# Reading a nanobody's interface with a HicB-family protein

The starting design is a 124-residue nanobody that lays one long loop along a strand of its target and against the neighbouring helix. The target is a predicted nuclease of the RNase H fold, HicB family, from unclassified Candidatus Kentron.

Target sequence: MKLKILFHQAEEGGFWAEIPGLPGCISEGDDFDETLANIREAAEGWIAVATDRALSREKSSEKAQVAEIEL

Starting design: QLQLVESGGGLVQAGGSLRLSCTASGRLLFMGWFRQGPGKEREFVASIFSPTGITYYADSVKGRFTISRDNAKNTLYLQMNSLKSEDTAVYYCAKRPPVIMFPDDPSESDYDVWGKGTRVTVSS

Co-folded model of the target and the binder:
């Protein structure tokens, strides 16, 4: 699965990236490869935290069950 | 290696103003200010994401403190107005790591590089 990112060169030097579909998911780095690796890590963490928050809202529903898939 | 140096702390009367500065040897894209009062835990004050200019403030300082960045000088500022005795603390400049998920989160655990701090004492 591929996510599209926005890659920026900072005026102060260095680079930063963001994922339009994941608000607040941001990375920075010294070059393109580092910034790309960091945005992948940020995306994984963003999805994990967002999922945990959603599951916490479901705790009052005793009929829902949690399952896992790998993408 | 990134190093952060705060300056501008001192003794000031209540109601007065003071401006803190933070300089770095590297990038200052996502930076913040924390403070630790006597016998208290370190608490969030303000943060800024420089590329967009978006800022965040603790409720206790909103309307009195202003965080800003001088991009040309690579310098972070904290303008503190209407100072109160409760603002007495060691103030720390800090940088968030290059992986950011929730930029408005005030947790100190989201910051990985810290300065040594500058002391601010507000007398009545």

Numbering runs sequentially along each chain and follows no antibody scheme. In the long loop, Pro98 and Ile100 form backbone hydrogen bonds with target Glu28 and Ile26. Binder Val99, Met101 and Phe102 lean on the helix, and Pro103 rests on target Gly24. Binder Leu29, Phe49 and Pro51 cover the target's sheet, while Arg27 and Lys95 form salt bridges with its acidic side chains.

All structures and binding outcomes here are computational estimates, and none has been measured. Each mutant is compared with its parent, the best design so far.

## Leu29→Trp and Met101→Tyr

Is binding worse or better with these two mutations? Neither: predicted binding is about the same, and the parent stays.

Trp29 keeps leucine's contacts with target Ala10 and Glu28 and adds Glu12, Gly14, Phe15 and Trp16. Both it and binder Asn71 hydrogen-bond to Glu12. Tyr101 retains methionine's contacts with target Gly45 and Trp46 but loses Ala42. A gain at one site may offset a loss at the other.

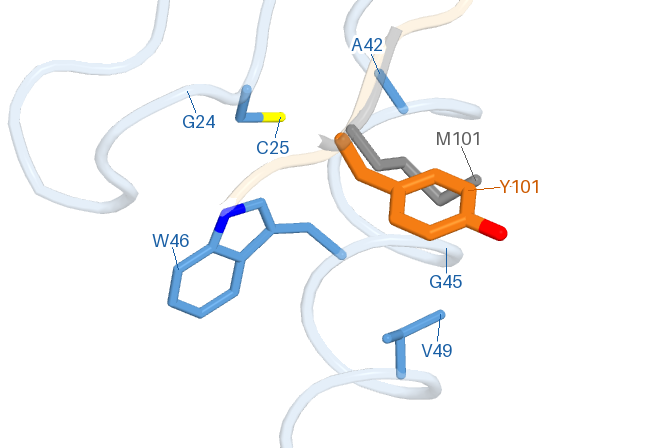
Met101→Tyr is shown with the old side chain gray, the new one orange, and target residues including Ala42, Gly45 and Trp46 blue. Only one of the repeated predictions is pictured each time, with dashes for its possible hydrogen bonds; some don't hold up in repeat predictions, and the text doesn't count them.

## Met101→Pro

How would you describe the impact of Met101→Pro? Negative, by prediction, so methionine stays.

Met101 lies against target Ala42, Gly45 and Trp46, whereas the mutant cannot be placed reliably. Proline restricts the backbone, which may not suit the loop in this particular parent.

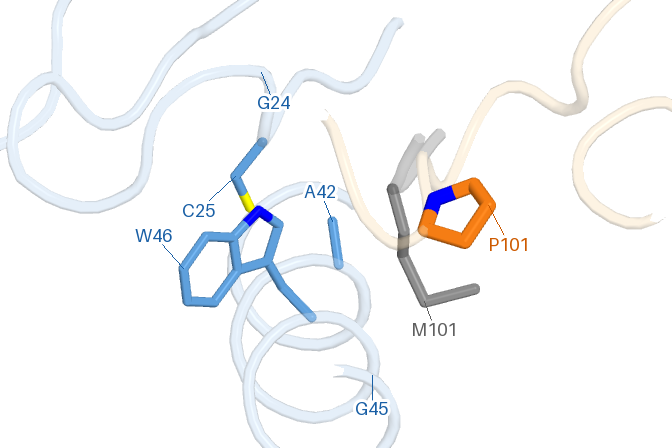
Met101→Pro appears beside target Ala42, Gly45 and Trp46.

## Arg27→Ser and Phe49→Trp

How does this pair change binding? It erodes predicted binding and is dropped.

Arg27 forms salt bridges with target Glu28 and Asp30, and Phe49 sits on target Trp16 and Ile26. The mutant has no dependable bound model. Short, neutral serine cannot replace those charge pairs, a plausible cause, although this comparison does not separate the two mutations.

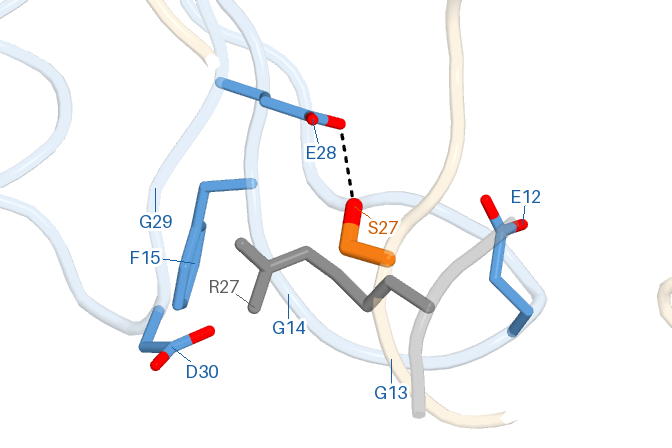
Arg27→Ser is drawn with target Glu28, Gly29 and Asp30.

## Asp110→Ala

Does Asp110→Ala represent an improvement? Yes, a predicted improvement, and this mutant becomes the parent.

Neither side chain touches the target consistently, so contacts do not explain the gain. Removing a negative charge might ease the approach to an acidic surface, or it might alter the long loop's preferred shape.

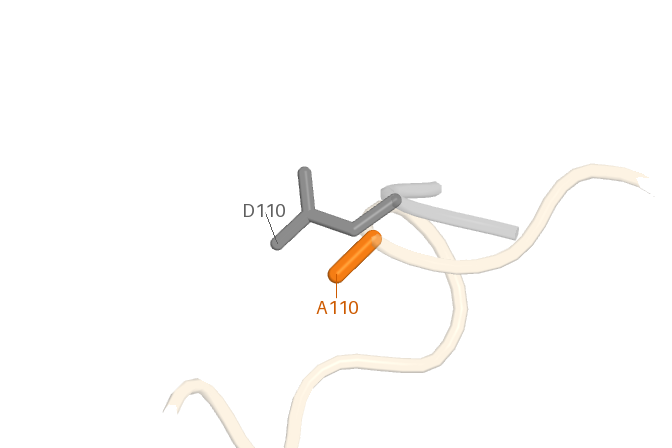
Asp110→Ala is shown with no target residue near enough to draw.

## Phe30→Leu

Is Phe30→Leu bad news or good? Bad news: modelled binding suffers, and phenylalanine stays.

Phe30 only grazes target Glu28, yet the leucine mutant's placement is uncertain. So faint a contact hardly accounts for the loss. The ring may instead support the binder's own loops.

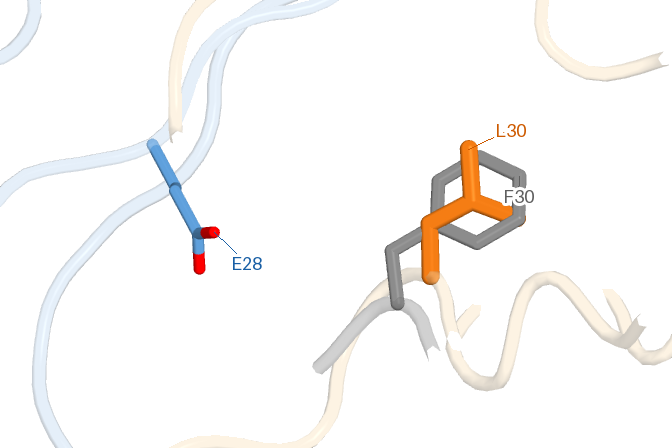
Phe30→Leu appears next to target Glu28.

## Met101→Thr

Is binding worse or better with Met101→Thr? It is predicted to be worse, so the parent stands.

In this parent, methionine touches target Gly45 and Trp46. Threonine touches both and adds Ala42, so lost contacts are not the explanation. Its polar, β-branched side chain may be a poorer match for this largely nonpolar patch.

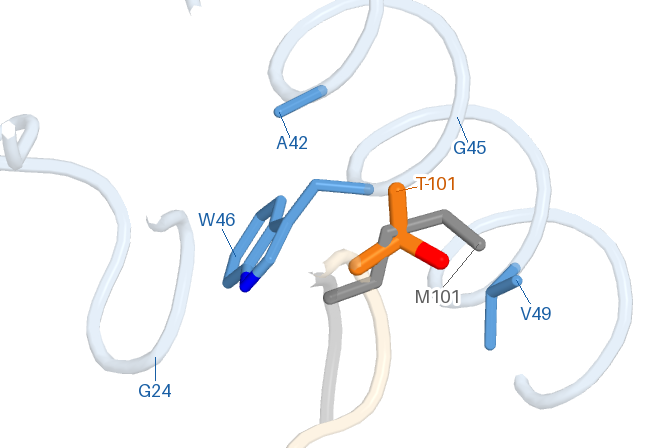
Met101→Thr is shown against target Ala42, Gly45 and Trp46.

## Arg27→Leu and Pro98→Thr

What impact would you expect from this pair? A strongly negative one, as computed, and neither mutation is kept.

The parent's Arg27 touches target Gly14 and pairs with Asp30, while Pro98 rests on target Glu28 and bonds to its backbone. No trustworthy arrangement emerges for the mutant. Leucine removes the charge and threonine frees a constrained backbone, and either could contribute.

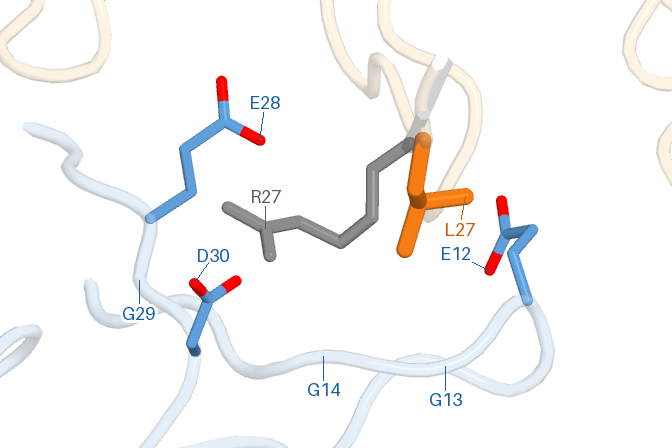
Arg27→Leu is drawn near target Gly14, Glu28 and Asp30.

## Met101→Pro with Ala110 in place

Briefly, how does Met101→Pro change binding in this parent? It boosts predicted binding and is carried forward.

Methionine touches target Gly45 and Trp46, and proline only Gly45, so the contacts offer no reason for the gain. The same mutation hurts the starting design, which differs from this parent only at position 110. Perhaps proline's rigidity helps once Ala110 lets the loop settle differently.

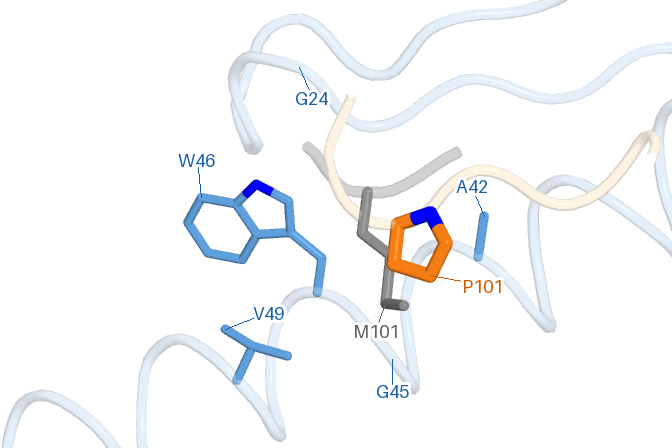
Met101→Pro appears with target Ala42, Gly45, Trp46 and Val49.

## Pro98→Gly

Is Pro98→Gly good news or bad? Very bad news: predicted binding falls sharply, and the parent is retained.

Glycine preserves the backbone hydrogen bond with target Glu28 but loses the proline ring's packing against that residue. Lost packing and added flexibility may both be costly in these surroundings.

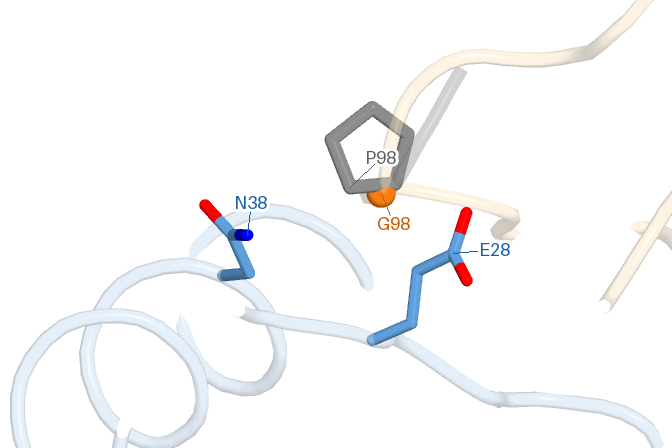
Pro98→Gly is shown beside target Glu28 and Asn38.

## Leu29→Gly and Pro98→Gly

Does the double glycine mutant improve on the parent? Yes, predicted binding improves, and both mutations pass into the new parent.

Leu29 touches target Ala10, Glu12 and Glu28, whereas Gly29 merely brushes Glu28. Gly98 again keeps only the backbone bond. Elsewhere, binder Phe30 gains contact with target Ile26, and binder Phe49 with target Glu28.

Because Pro98→Gly alone does badly in the same parent, Leu29→Gly is what reverses the outcome, though it is untested by itself. Removing both side chains may let the aromatic rings settle closer to the strand.

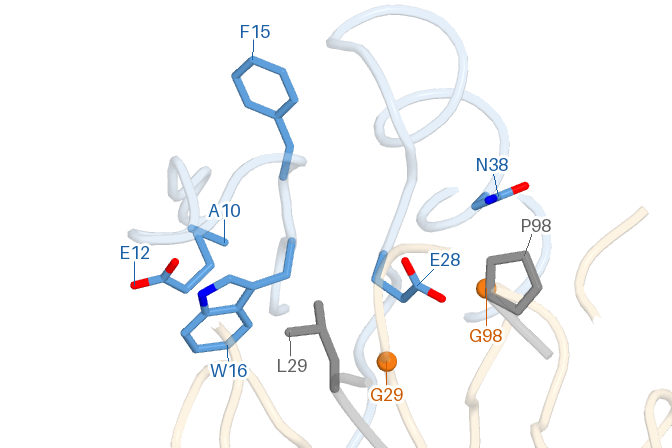
Leu29→Gly and Pro98→Gly are drawn with target Ala10, Glu12, Glu28 and Asn38.

## Gly98→Tyr and Val99→Arg

Is binding worse or better with this pair? Far worse, by prediction, so the parent stays.

Gly98 bonds to the backbone of target Glu28, and Val99 fits against target Asn38, Glu41 and Ala42. Arginine could in principle pair with Glu41, but the mutant finds no convincing position. Two large side chains probably crowd the space between strand and helix.

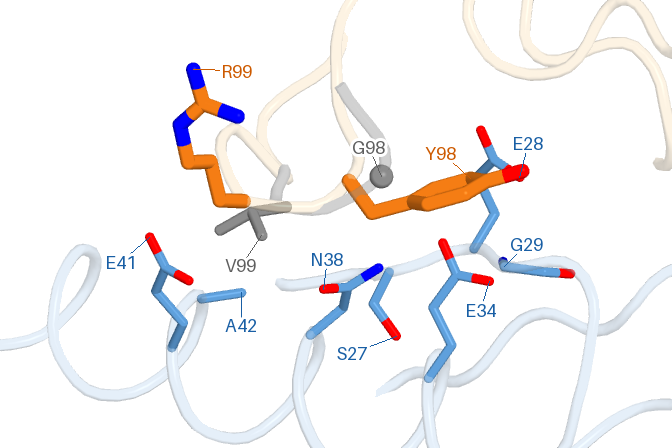
Gly98→Tyr and Val99→Arg are laid onto the parent's pose near target Glu28, Asn38, Glu41 and Ala42.

## Phe49→Tyr and Val99→Leu

How would you describe the impact of these mutations? Strongly negative in the prediction, and both are discarded.

Phe49 contacts target Trp16, Ile26 and Glu28, and Val99 meets the helix at Asn38, Glu41 and Ala42. The mutant's bound arrangement is unresolved. An added hydroxyl and a longer branch are modest changes, which suggests a tight fit at one site or both.

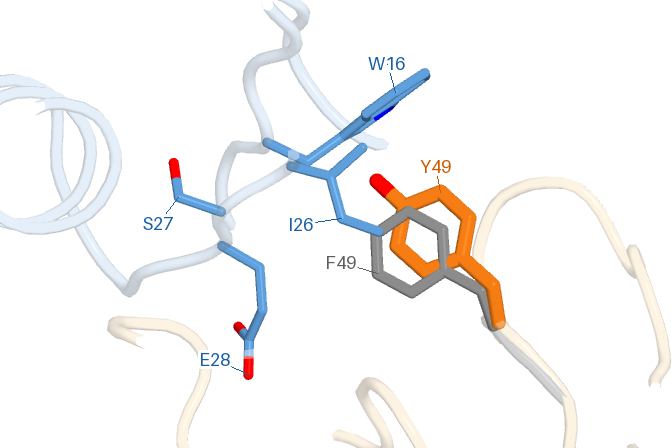
Phe49→Tyr is overlaid on the parent's pose beside target Trp16, Ile26 and Glu28.

## Pro51→Tyr and Ile54→Lys

In short, what does this pair do to binding? It strengthens predicted binding, and the mutant becomes the parent.

Pro51 touches only target Trp16, while Tyr51 also spreads over Ala10, Gly14 and Glu28. Binder Arg27 gains contacts with target Gly13 and Gly14 and gives up a salt bridge with Glu28. Position 54 makes no lasting contact before or after. Tyrosine's broader coverage is a likely contributor, but lysine's charge could also help near an acidic target.

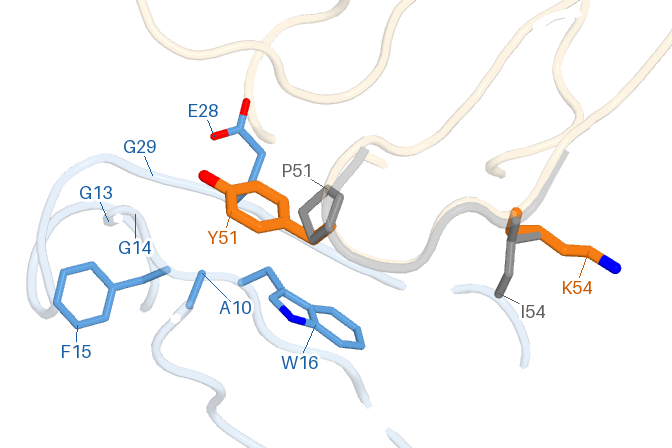
Pro51→Tyr and Ile54→Lys appear with target Ala10, Gly14, Trp16 and Glu28.

## Phe49→Trp

Is Phe49→Trp an improvement? No, computed binding is about level, so phenylalanine remains.

Tryptophan covers the same target residues, Trp16, Ile26 and Glu28. Binder Tyr51 gains a hydrogen bond to Glu28 and loses contact with target Gly14. This tolerance points toward Arg27→Ser as the trouble in the earlier pair, although the parents differ.

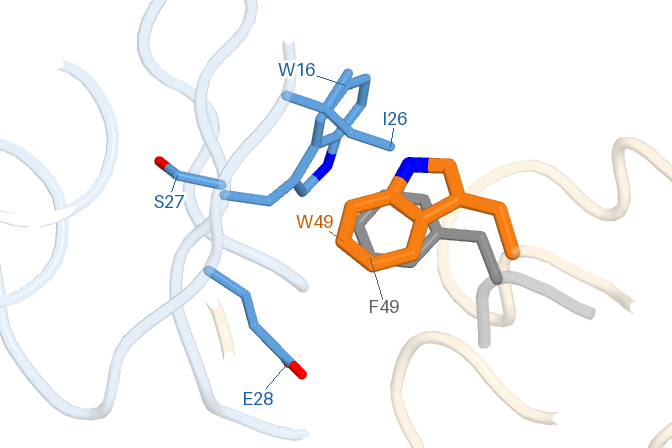
Phe49→Trp is shown against target Trp16, Ile26 and Glu28.

## Gly29→Tyr

Is Gly29→Tyr bad news or good? Bad news: predicted binding suffers heavily, and glycine stays.

Gly29 scarcely meets target Glu28, and with tyrosine the complex cannot be modelled with confidence. Bulk alone is an incomplete explanation, since the first mutant tolerates Trp29. Binder Tyr51 now covers much of the patch that tryptophan uses there, so room for a ring may have gone.

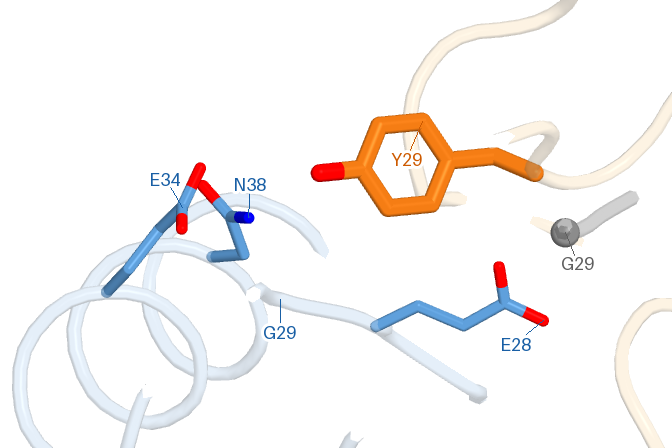
Gly29→Tyr is drawn near target Glu28, Gly29, Glu34 and Asn38.

## Tyr51→Arg and Pro103→Thr

Is binding worse or better with these two mutations? It is predicted to be much worse, and the parent holds.

Arg51 forms salt bridges with target Glu12 and Glu28 and still touches Trp16, but loses tyrosine's contacts with Ala10 and Gly14. Thr103 keeps proline's contact with target Gly24, adds a backbone bond to it and reaches Ile26. Binder Phe30 trades its packing on Ile26 for a backbone hydrogen bond to Glu28. The new polar bonds may not repay the cost of shedding water, losing aromatic packing or loosening the loop, and neither mutation can be singled out.

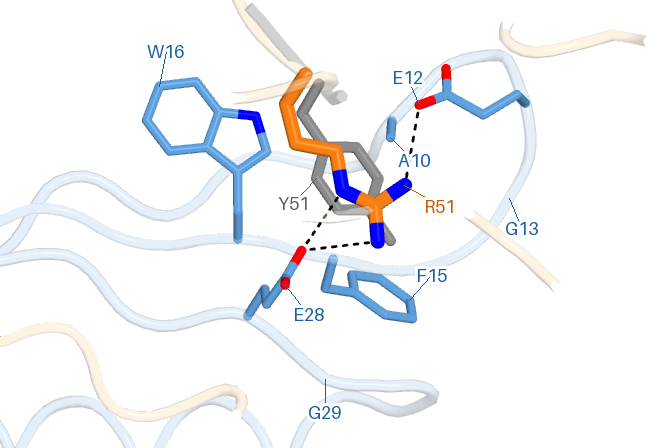
Tyr51→Arg appears beside target Glu12, Trp16 and Glu28.

## What this target wants from a binder

The best design overall carries Leu29→Gly, Pro51→Tyr, Ile54→Lys, Pro98→Gly, Met101→Pro and Asp110→Ala. Its predicted binding is far better than the starting design's, and its interface is modelled with confidence.

Final design: QLQLVESGGGLVQAGGSLRLSCTASGRLGFMGWFRQGPGKEREFVASIFSYTGKTYYADSVKGRFTISRDNAKNTLYLQMNSLKSEDTAVYYCAKRPGVIPFPDDPSESAYDVWGKGTRVTVSS

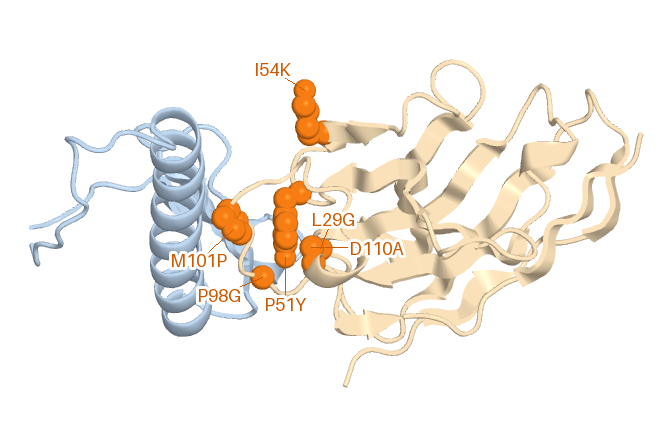
The final complex is shown with the target pale blue, the binder pale orange, and side chains that differ from the start as orange spheres.

The predictions favor a loop that pairs with the target's strand, through backbone bonds from binder Gly98 and Ile100 to target Glu28 and Ile26. Against the helix they favor nonpolar side chains: compact Val99 by target Ala42, Pro101 over Gly45 and Trp46, and Phe102 on Trp46 and Val49. Binder Pro103 adds a contact with target Gly24.

On the sheet they favor aromatic rings at binder positions 30, 49 and 51, which together cover target Trp16, Ile26 and Glu28. Positive side chains at binder positions 27 and 95 meet target Asp30 and Glu28, respectively.

Some preferences are conditional: proline at 101 is favored alongside Ala110, and glycine at 98 alongside glycine at 29. The predictions argue against putting a large ring at 29 in the final design, or leucine at 30 or threonine at 101. Paired mutations also caution, less specifically, against removing Arg27, enlarging residues 98 and 99, or exchanging Tyr51 and Pro103 for more polar residues.